Target, a CASTOR ACT domain-containing protein: MTLELLQPELSVCKVSDTAGIDLTQDLYFIGKTDEELSLVCRTEYVPPVTEAREDGWRAFRIAGTLDFSLVGVLAPLAGLLAERRISIFAVSTYNTDYILVRSAEVETAVAALGEGGYEVVRDG

Starting binder, a nanobody: QLQLVESGGGLVQAGGSLRLSCTASGSSDAMGWFRQGPGKEREFVAVIDTSGGDTYYVDSVKGRFTISRDNAKNTLYLQMNSLKSEDTAVYYCAAFKFFRLMEVYWGKGTRVTVSS

Predicted starting complex, target first:
């Protein structure tokens, strides 16, 4: 299985509405529930006002289109990284999963994934 | 804090069987088994989701191992048949919660030794 390490630094945010979100960005995730409005985006595009924000995330994207359920893909990755004390934040799209780790842990994560038999592509 | 207690490890001859159990102190979204052999990194063995009962296995154990769960007892099982010497490892129970961060909780492990 191949993962692509995406270049941008990302932030995970809680916002009060969508009005300040630039929807023309090429990479963001918006999750709306009855309890919160969540935004994951490039740090440079975080709205000026947020209810909370956590900077310092990088994303791996699983290459291709997944046929597997979320649990069958993510549990092996989460377990491998958790042994190295790396927590992940996961976002699933129609085609694939995005795996966020803290920026400071990226190099350890890449090494762990390689030892676990994953191919990591870092160009881009 | 979610706690996991494994049991059922032991010494068995190749071709034999063992059944591992793991009791969880609370609920989770999925549970699974990992193992760590001598001089090796911890590796994925099997996972089962809590809601749907869907299962996934590493290729090396497919057809030999069966993961299952008793939701009423919060207990995870691994039936291991046709054991091989390469199955020798400490087996760790894992539980997964899918909140803001994906959280992984580990048991202390149970040792399985397969003699040739």
């Amino acid at each position: 299985m191949t993962l692509e390490l995406l270049q941008p630094e990302l932030s995970v945010c809680k916002v009060s509405d969508t009005a300040g979100i630039d929807l023309t960005q090429d990479l963001y995730f918006i999750g709306k529930t009855d309890e919160e409005l969540s935004l994951v985006c490039r740090t440079e595009y975080v709205p000026p006002v947020t209810e909370a924000r956590e900077d310092g995330w990088r994303a791996f994207r699983i290459a291709g289109t997944l046929d597997f359920s979320l649990v069958g893909v993510l549990a092996p990755l989460a377990g491998l990284l958790a042994e190295r004390r790396i927590s992940i934040f996961a976002v699933s799209t129609y085609n694939t999963d995005y795996i966020l780790v803290r920026s400071a842990e990226v190099e350890t994560a890449v090494a762990a994934l390689g030892e676990g038999g994953y191919e990591v592509v870092r160009d881009g | 804090q979610l706690q996991l207690v494994e049991s059922g490890g032991g010494l068995v001859q190749a071709g034999g069987s063992l059944r591992l159990s793991c009791t969880a102190s609370g609920s989770s979204d999925a549970m699974g088994w990992f193992r760590q052999g001598p001089g090796k990194e911890r590796e994925f063995v099997a996972v089962i989701d809590t809601s749907g009962g869907d299962t996934y296995y590493v290729d090396s154990v497919k057809g030999r191992f069966t993961i299952s769960r008793d939701n009423a007892k919060n207990t995870l099982y691994l039936q291991m048949n046709s054991l091989k010497s390469e199955d020798t490892a400490v087996y760790y129970c894992a539980a997964f919660k899918f909140f803001r961060l994906m959280e992984v909780y580990w048991g202390k492990g149970t040792r399985v030794t397969v003699s040739s």

The site centred on a helical stretch of the target running from Val71 to Glu83. Alongside it lay the target's Ser87, Ile88, Phe89 and Ala90, with Glu54 and Trp57 nearby. Numbering is sequential along each chain and follows no antibody scheme. All structures and outcomes here were computed, and none was measured. Each mutant was made from, and compared with, the best design so far, called the template.

Should the binder carry R100W, its affinity was predicted to hold about steady. The binder's Arg100 had formed a salt bridge with target Glu54. Trp100 gave that up, lay against target Ile30, Gly31, Ser38, Val40 and Phe89, and made a backbone hydrogen bond with target Ala90. The broad indole ring seemed to recover through packing roughly what was lost with the charge. The starting design remained the template.

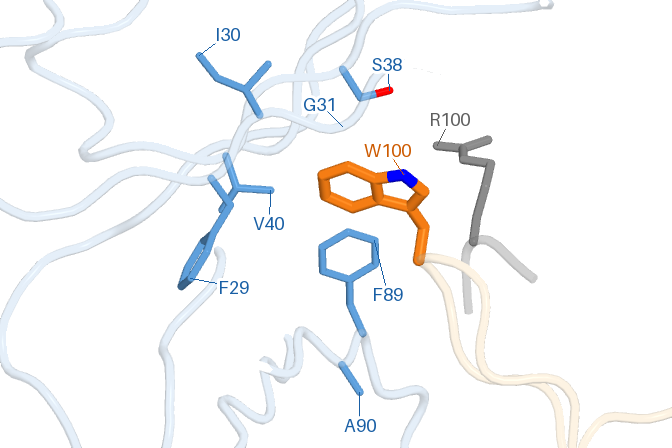
R100W near target Ile30, Val40, Phe89 and Ala90, with the old side chain in gray, the new one in orange and target residues in blue. The close-ups each come from a single predicted structure, whose polar contacts are dashed; the discussion ignores those that don't recur across predictions.

The complex between the target and the Y56F/L101P mutant was modelled as tighter than that of the template. Binder Tyr56 had rested on target Gly72, and Phe56, lacking the hydroxyl, kept that contact and added target Phe68, a suitable partner for a nonpolar ring. Binder Leu101 had touched target Trp57 and Phe89, whereas Pro101 sat against target Ser87, and the neighbouring binder Arg100 now reached target Phe89. Proline may have stiffened the loop in a useful shape, although the gain could not be divided between the replacements. Both were carried forward.

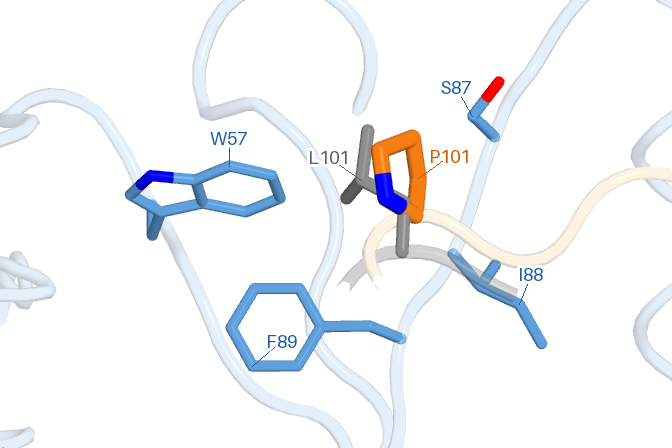
L101P beside target Trp57, Ser87, Ile88 and Phe89.

The binder bearing M102D was predicted to engage the target less tightly than the template did. Binder Met102 had packed against target Ala78 and Ile88. Asp102 kept the backbone hydrogen bond to target Ile88 and added a hydrogen bond to target Ser87, but lost the packing. A polar contact was probably poor compensation for placing a short, charged side chain at a hydrophobic spot. Methionine was retained.

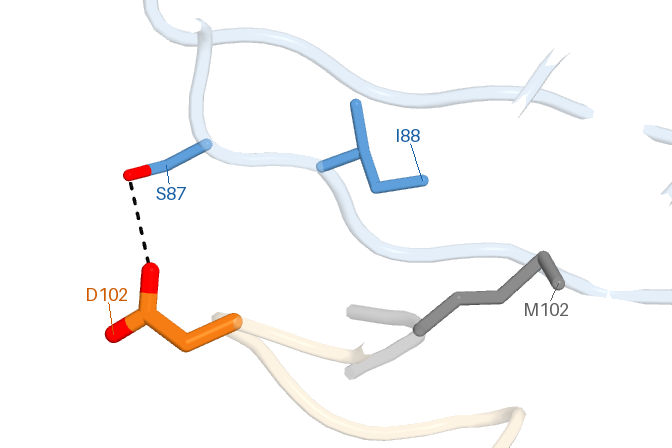
M102D with target Ser87 and Ile88, the old binder laid onto the new pose.

The computed consequence of P101S was weakened binding. Where binder Pro101 had leaned on target Ser87, Ser101 only grazed target Ile88. Binder Arg100 also came away from target Phe89, while binder Ala30 picked up target Val71. This suggested that the proline ring mattered, through its own contact or by holding its neighbour in place, which a flexible serine would do less well. The template was unchanged.

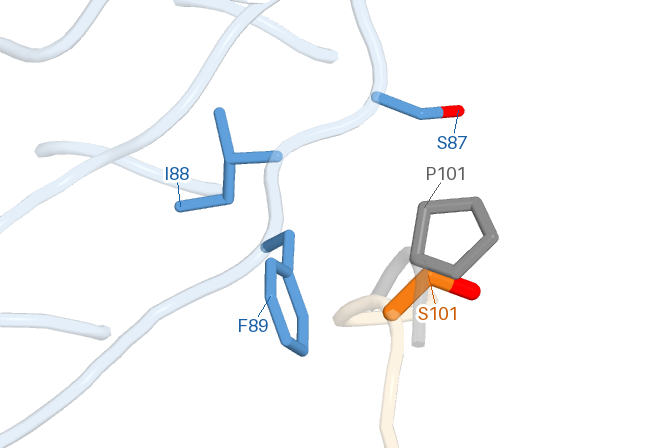
P101S next to target Ser87, Ile88 and Phe89.

The F96M/M102Y mutant was expected to show far weaker binding than the template. Binder Phe96 had covered Ala75 and Ala78 on the target helix, and binder Met102 had spanned target Ala78 and Ile88. The mutant could not be placed reliably, so there were no new contacts to read. Both replacements altered the packing around the same alanine, but this pair alone did not show which did the harm. Neither was kept.

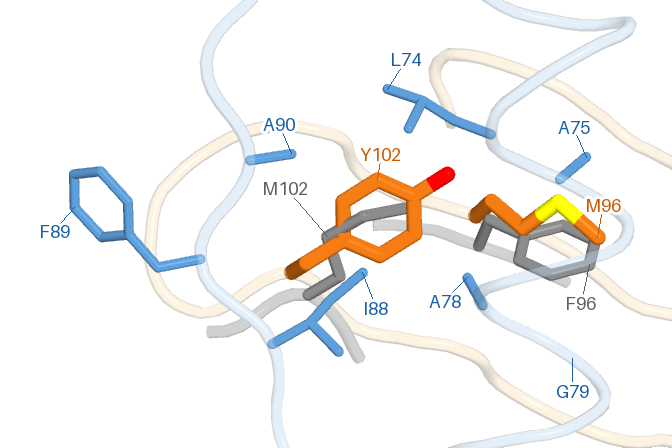
F96M and M102Y among target Leu74, Ala75, Ala78, Ile88 and Phe89.

Should the binder carry D49I, its affinity was predicted to fall steeply. Binder Asp49 had lain against target Val71, and no dependable arrangement of the complex emerged with Ile49. Isoleucine would ordinarily suit a valine neighbour, so the contact did not explain the result. Aspartate may have supported the binder's local shape in a way that a branched, nonpolar residue could not. Asp49 stayed.

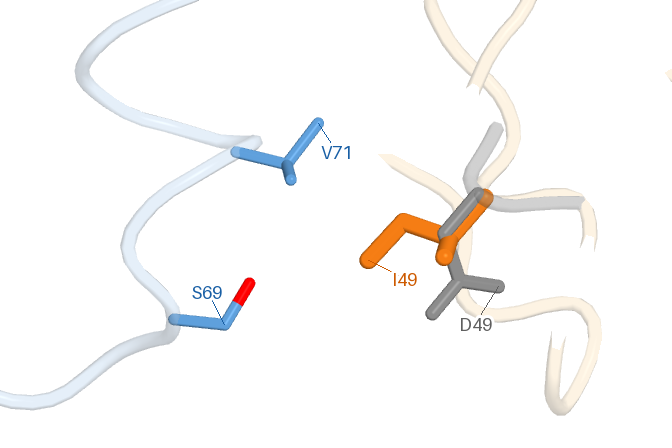
D49I close to target Ser69 and Val71.

The complex between the target and the F96R mutant was computed to be much weaker than that of the template. The ring of binder Phe96 had lain over target Ala75 and Ala78, whereas with Arg96 the binding geometry was uncertain. Alanines leave a shallow, nonpolar surface on a helix, which suits a flat ring and offers nothing to a charge. That mismatch was the likely cause, and the replacement was dropped.

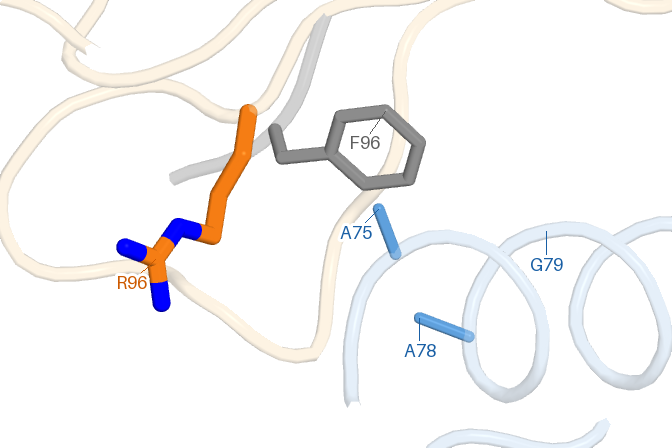
F96R with target Ala75, Ala78 and Gly79, the mutant laid onto the earlier design's pose.

The binder bearing F56E and P101H was predicted to hold the target far less tightly than the template did. Binder Phe56 had met target Phe68 and Gly72, and binder Pro101 had met target Ser87. The new side chains could not be located on the target with confidence. A charge at an aromatic contact and a loop freed from proline's constraint were both plausible costs, inseparable here. The template stood.

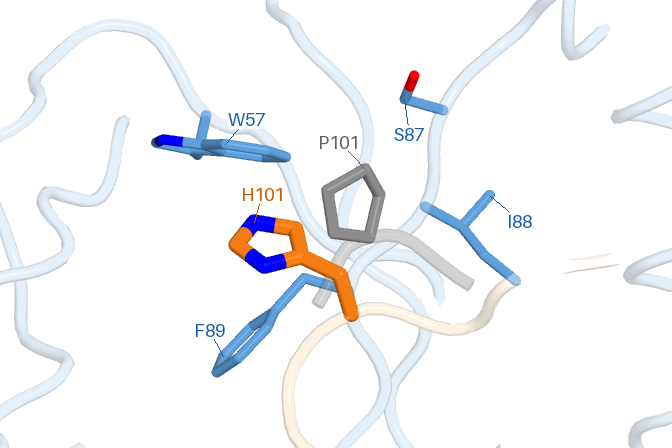
P101H alongside target Trp57, Ser87, Ile88 and Phe89.

The modelled consequence of F99G was strengthened binding. Binder Phe99 had only brushed target Phe89, and Gly99 was likewise in marginal contact with target Ile88 and Phe89, so direct contacts did not account for the gain. Glycine may have allowed a more comfortable backbone turn ahead of binder Arg100 and Pro101, or simply removed a bulky ring that contributed little. F99G joined Y56F and L101P in the template.

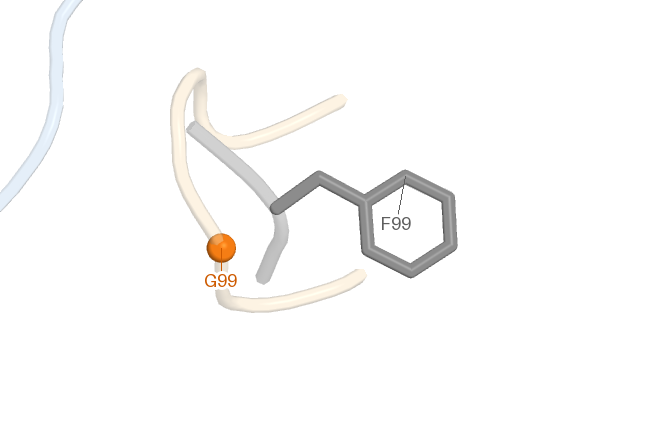
F99G, with no target residue near enough to be drawn.

The V47Y/F96L mutant was expected to bind much more weakly than the template. Binder Val47 had fitted against target Val71 and Ala75, next to the patch of target Ala75 and Ala78 under binder Phe96. No trustworthy model of the new complex was obtained. Tyrosine might have crowded the helix, and leucine might have covered it less fully than a ring, but neither replacement was tested alone. Both were set aside.

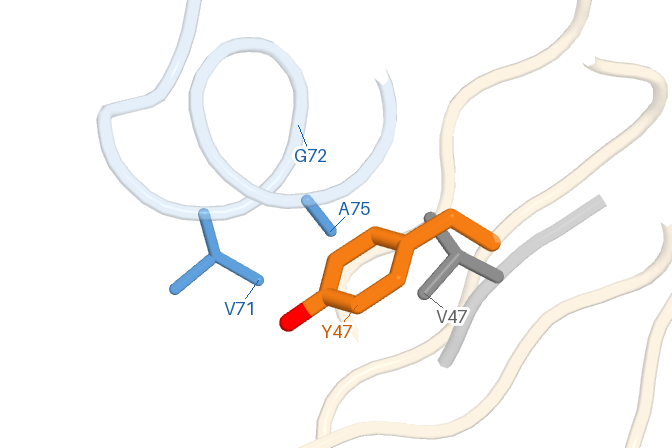
V47Y facing target Val71, Gly72 and Ala75.

Should the binder carry M102F, its affinity was predicted to rise. In this template, binder Met102 touched target Leu74, Ala78 and Ile88. Phe102 kept those contacts and the backbone hydrogen bond to target Ile88, and extended to target Phe89 and Ala90. Elsewhere, binder Phe98 gained target Leu74 and binder Arg100 lost target Val12. The ring appeared to fill the hydrophobic space between helix and strand more completely than methionine had. M102F was added to the template.

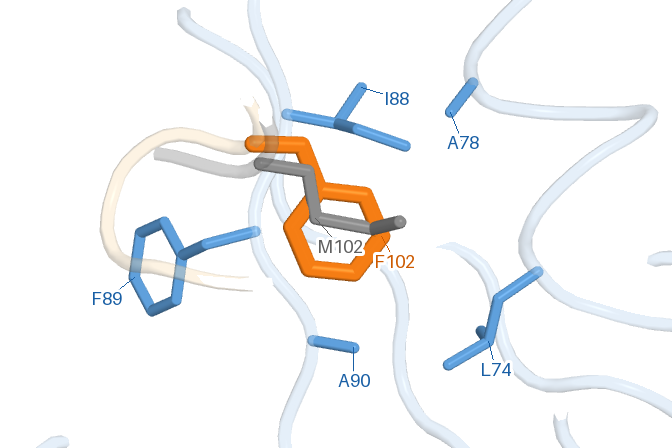
M102F amid target Leu74, Ala78, Ile88, Phe89 and Ala90.

The complex between the target and the F56D/F98H mutant was modelled as far weaker than that of the template. Binder Asp56 still met target Gly72 but no longer target Phe68. Binder Phe98 had covered target Leu74 and Ala75, whereas His98 lay against target Leu70. Despite some new contacts, the binder's hold along the helix thinned: its Val47 left target Ala75, its Phe96 left target Ala78, and its Arg42 lost a salt bridge with target Glu83. Together, the polar replacements seemed to have shifted the whole binder, and they were not kept.

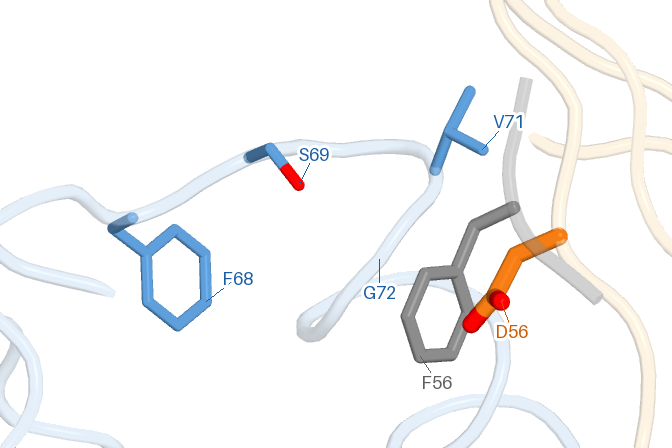
F56D near target Phe68, Ser69, Val71 and Gly72.

The binder bearing F96T and R100L was predicted to engage the target much less tightly than the template did. Threonine removed the ring that had covered target Ala75 and Ala78. Leucine replaced the arginine that had paired with target Glu54 and rested on target Phe89. The mutant's placement was too uncertain to assign new contacts, and either loss could have contributed. The template was retained.

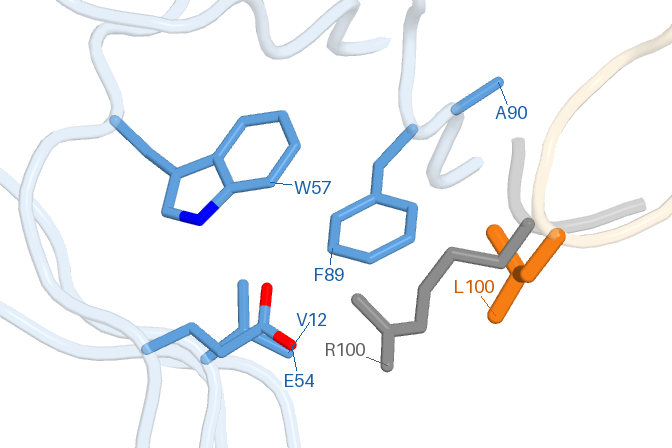
R100L with target Val12, Glu54, Trp57, Phe89 and Ala90.

The computed consequence of R100M was greatly weakened binding. Like the arginine, binder Met100 touched target Phe89, and it added target Val12, but it could not pair with target Glu54. Distant contacts also rearranged, with binder Arg42 losing its salt bridge to target Glu83 and binder Phe56 leaving target Phe68. Since tryptophan had been tolerated here in the starting design, the charge seemed replaceable by broad new packing and a backbone hydrogen bond, but not by methionine's modest contacts. The loop had changed in between, however, which limited the comparison. Arg100 stayed.

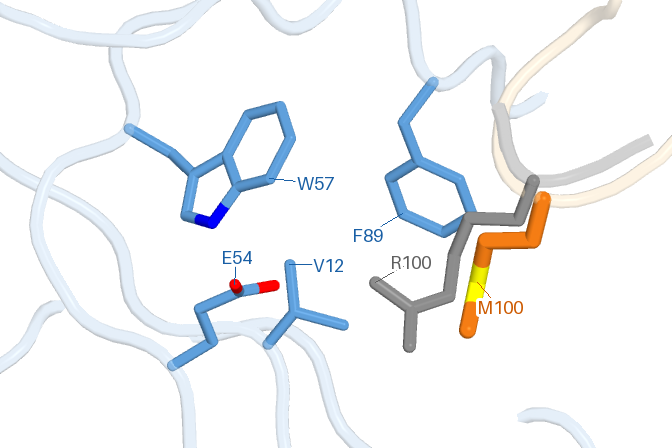
R100M beside target Val12, Glu54, Trp57 and Phe89.

The P101W mutant was expected to show far weaker binding than the template. Binder Pro101 had packed only against target Ser87, while Trp101 also reached target Trp57, Ile88 and Phe89. Binder Ala30 and Phe98 gained target Val71, but the binder's central rings lost partners: Phe96 left target Ala78, Phe98 left target Leu74, and Phe102 left target Phe89. The bulky replacement probably won its own contacts by unseating more valuable ones. Proline was kept.

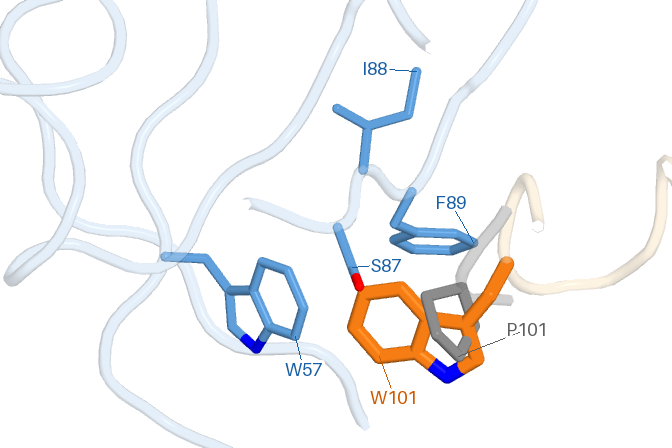
P101W against target Trp57, Ser87, Ile88 and Phe89.

Should the binder carry F102Y, its affinity was predicted to fall. Binder Tyr102 preserved most of the phenylalanine's contacts, including the backbone hydrogen bond to target Ile88, but lost target Ala78. Binder Phe56 and Phe98 also parted from target Phe68 and Leu74, respectively. The hydroxyl found no hydrogen-bond partner on the target and may have displaced the ring in its nonpolar surroundings. The template did not change.

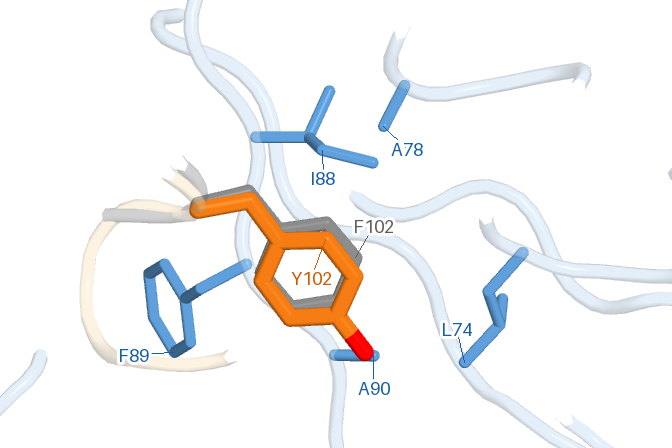
F102Y among target Leu74, Ala78, Ile88, Phe89 and Ala90.

The complex between the target and the D54W/F102W mutant was computed to be less tight than that of the template. Binder position 54 stayed peripheral, skimming target Val71 as aspartate and target Ser69 as tryptophan. Binder Trp102 held on to target Leu74, Ala78 and Ile88, but exchanged target Phe89 and Ala90 for target Leu70, while binder Phe98 lost target Leu74 and gained target Val71. The indole may have been too large to sit as phenylalanine had, although a cost from D54W could not be excluded. Neither was carried forward.

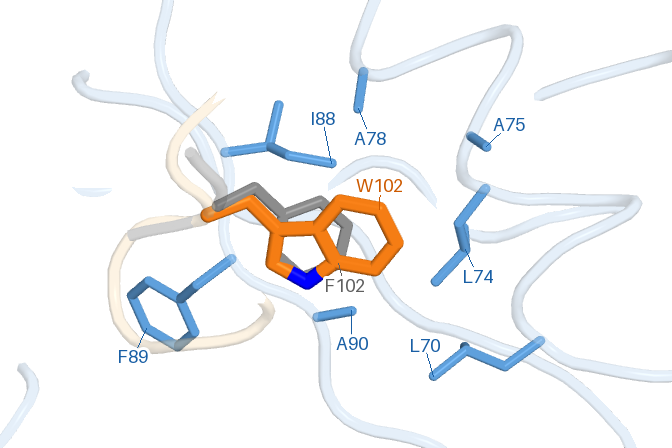
F102W with target Leu70, Leu74, Ala78, Ile88, Phe89 and Ala90.

The best design overall carried Y56F, F99G, L101P and M102F. It was predicted to bind far better than the starting nanobody, with moderate confidence in the modelled interface.

Its sequence: QLQLVESGGGLVQAGGSLRLSCTASGSSDAMGWFRQGPGKEREFVAVIDTSGGDTFYVDSVKGRFTISRDNAKNTLYLQMNSLKSEDTAVYYCAAFKFGRPFEVYWGKGTRVTVSS

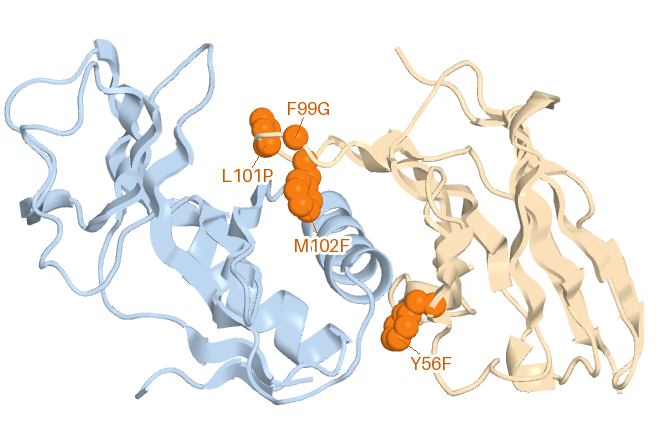
The whole final complex, with the target in pale blue, the binder in pale orange and the side chains that differ from the start as orange spheres.

The predictions favored a binder that covered the target helix with nonpolar side chains: Phe96 over target Ala75 and Ala78, Phe98 over target Leu74 and Ala75, Val47 against target Val71 and Ala75, and Phe56 by target Phe68 and Gly72. Of these binder positions, only 96 was varied alone. At binder position 102, which hydrogen-bonded through its backbone to target Ile88, they preferred phenylalanine to methionine or tyrosine. In the preceding loop they favored glycine at 99, proline at 101, and an arginine at 100 paired with target Glu54, with tryptophan an even trade in the starting design.

They disfavored charged or polar groups at the nonpolar contacts, isoleucine in place of binder Asp49, methionine at binder position 100, and serine or tryptophan at 101. Extra contacts from a larger side chain appeared to help predicted binding only when the rest of the interface stayed seated.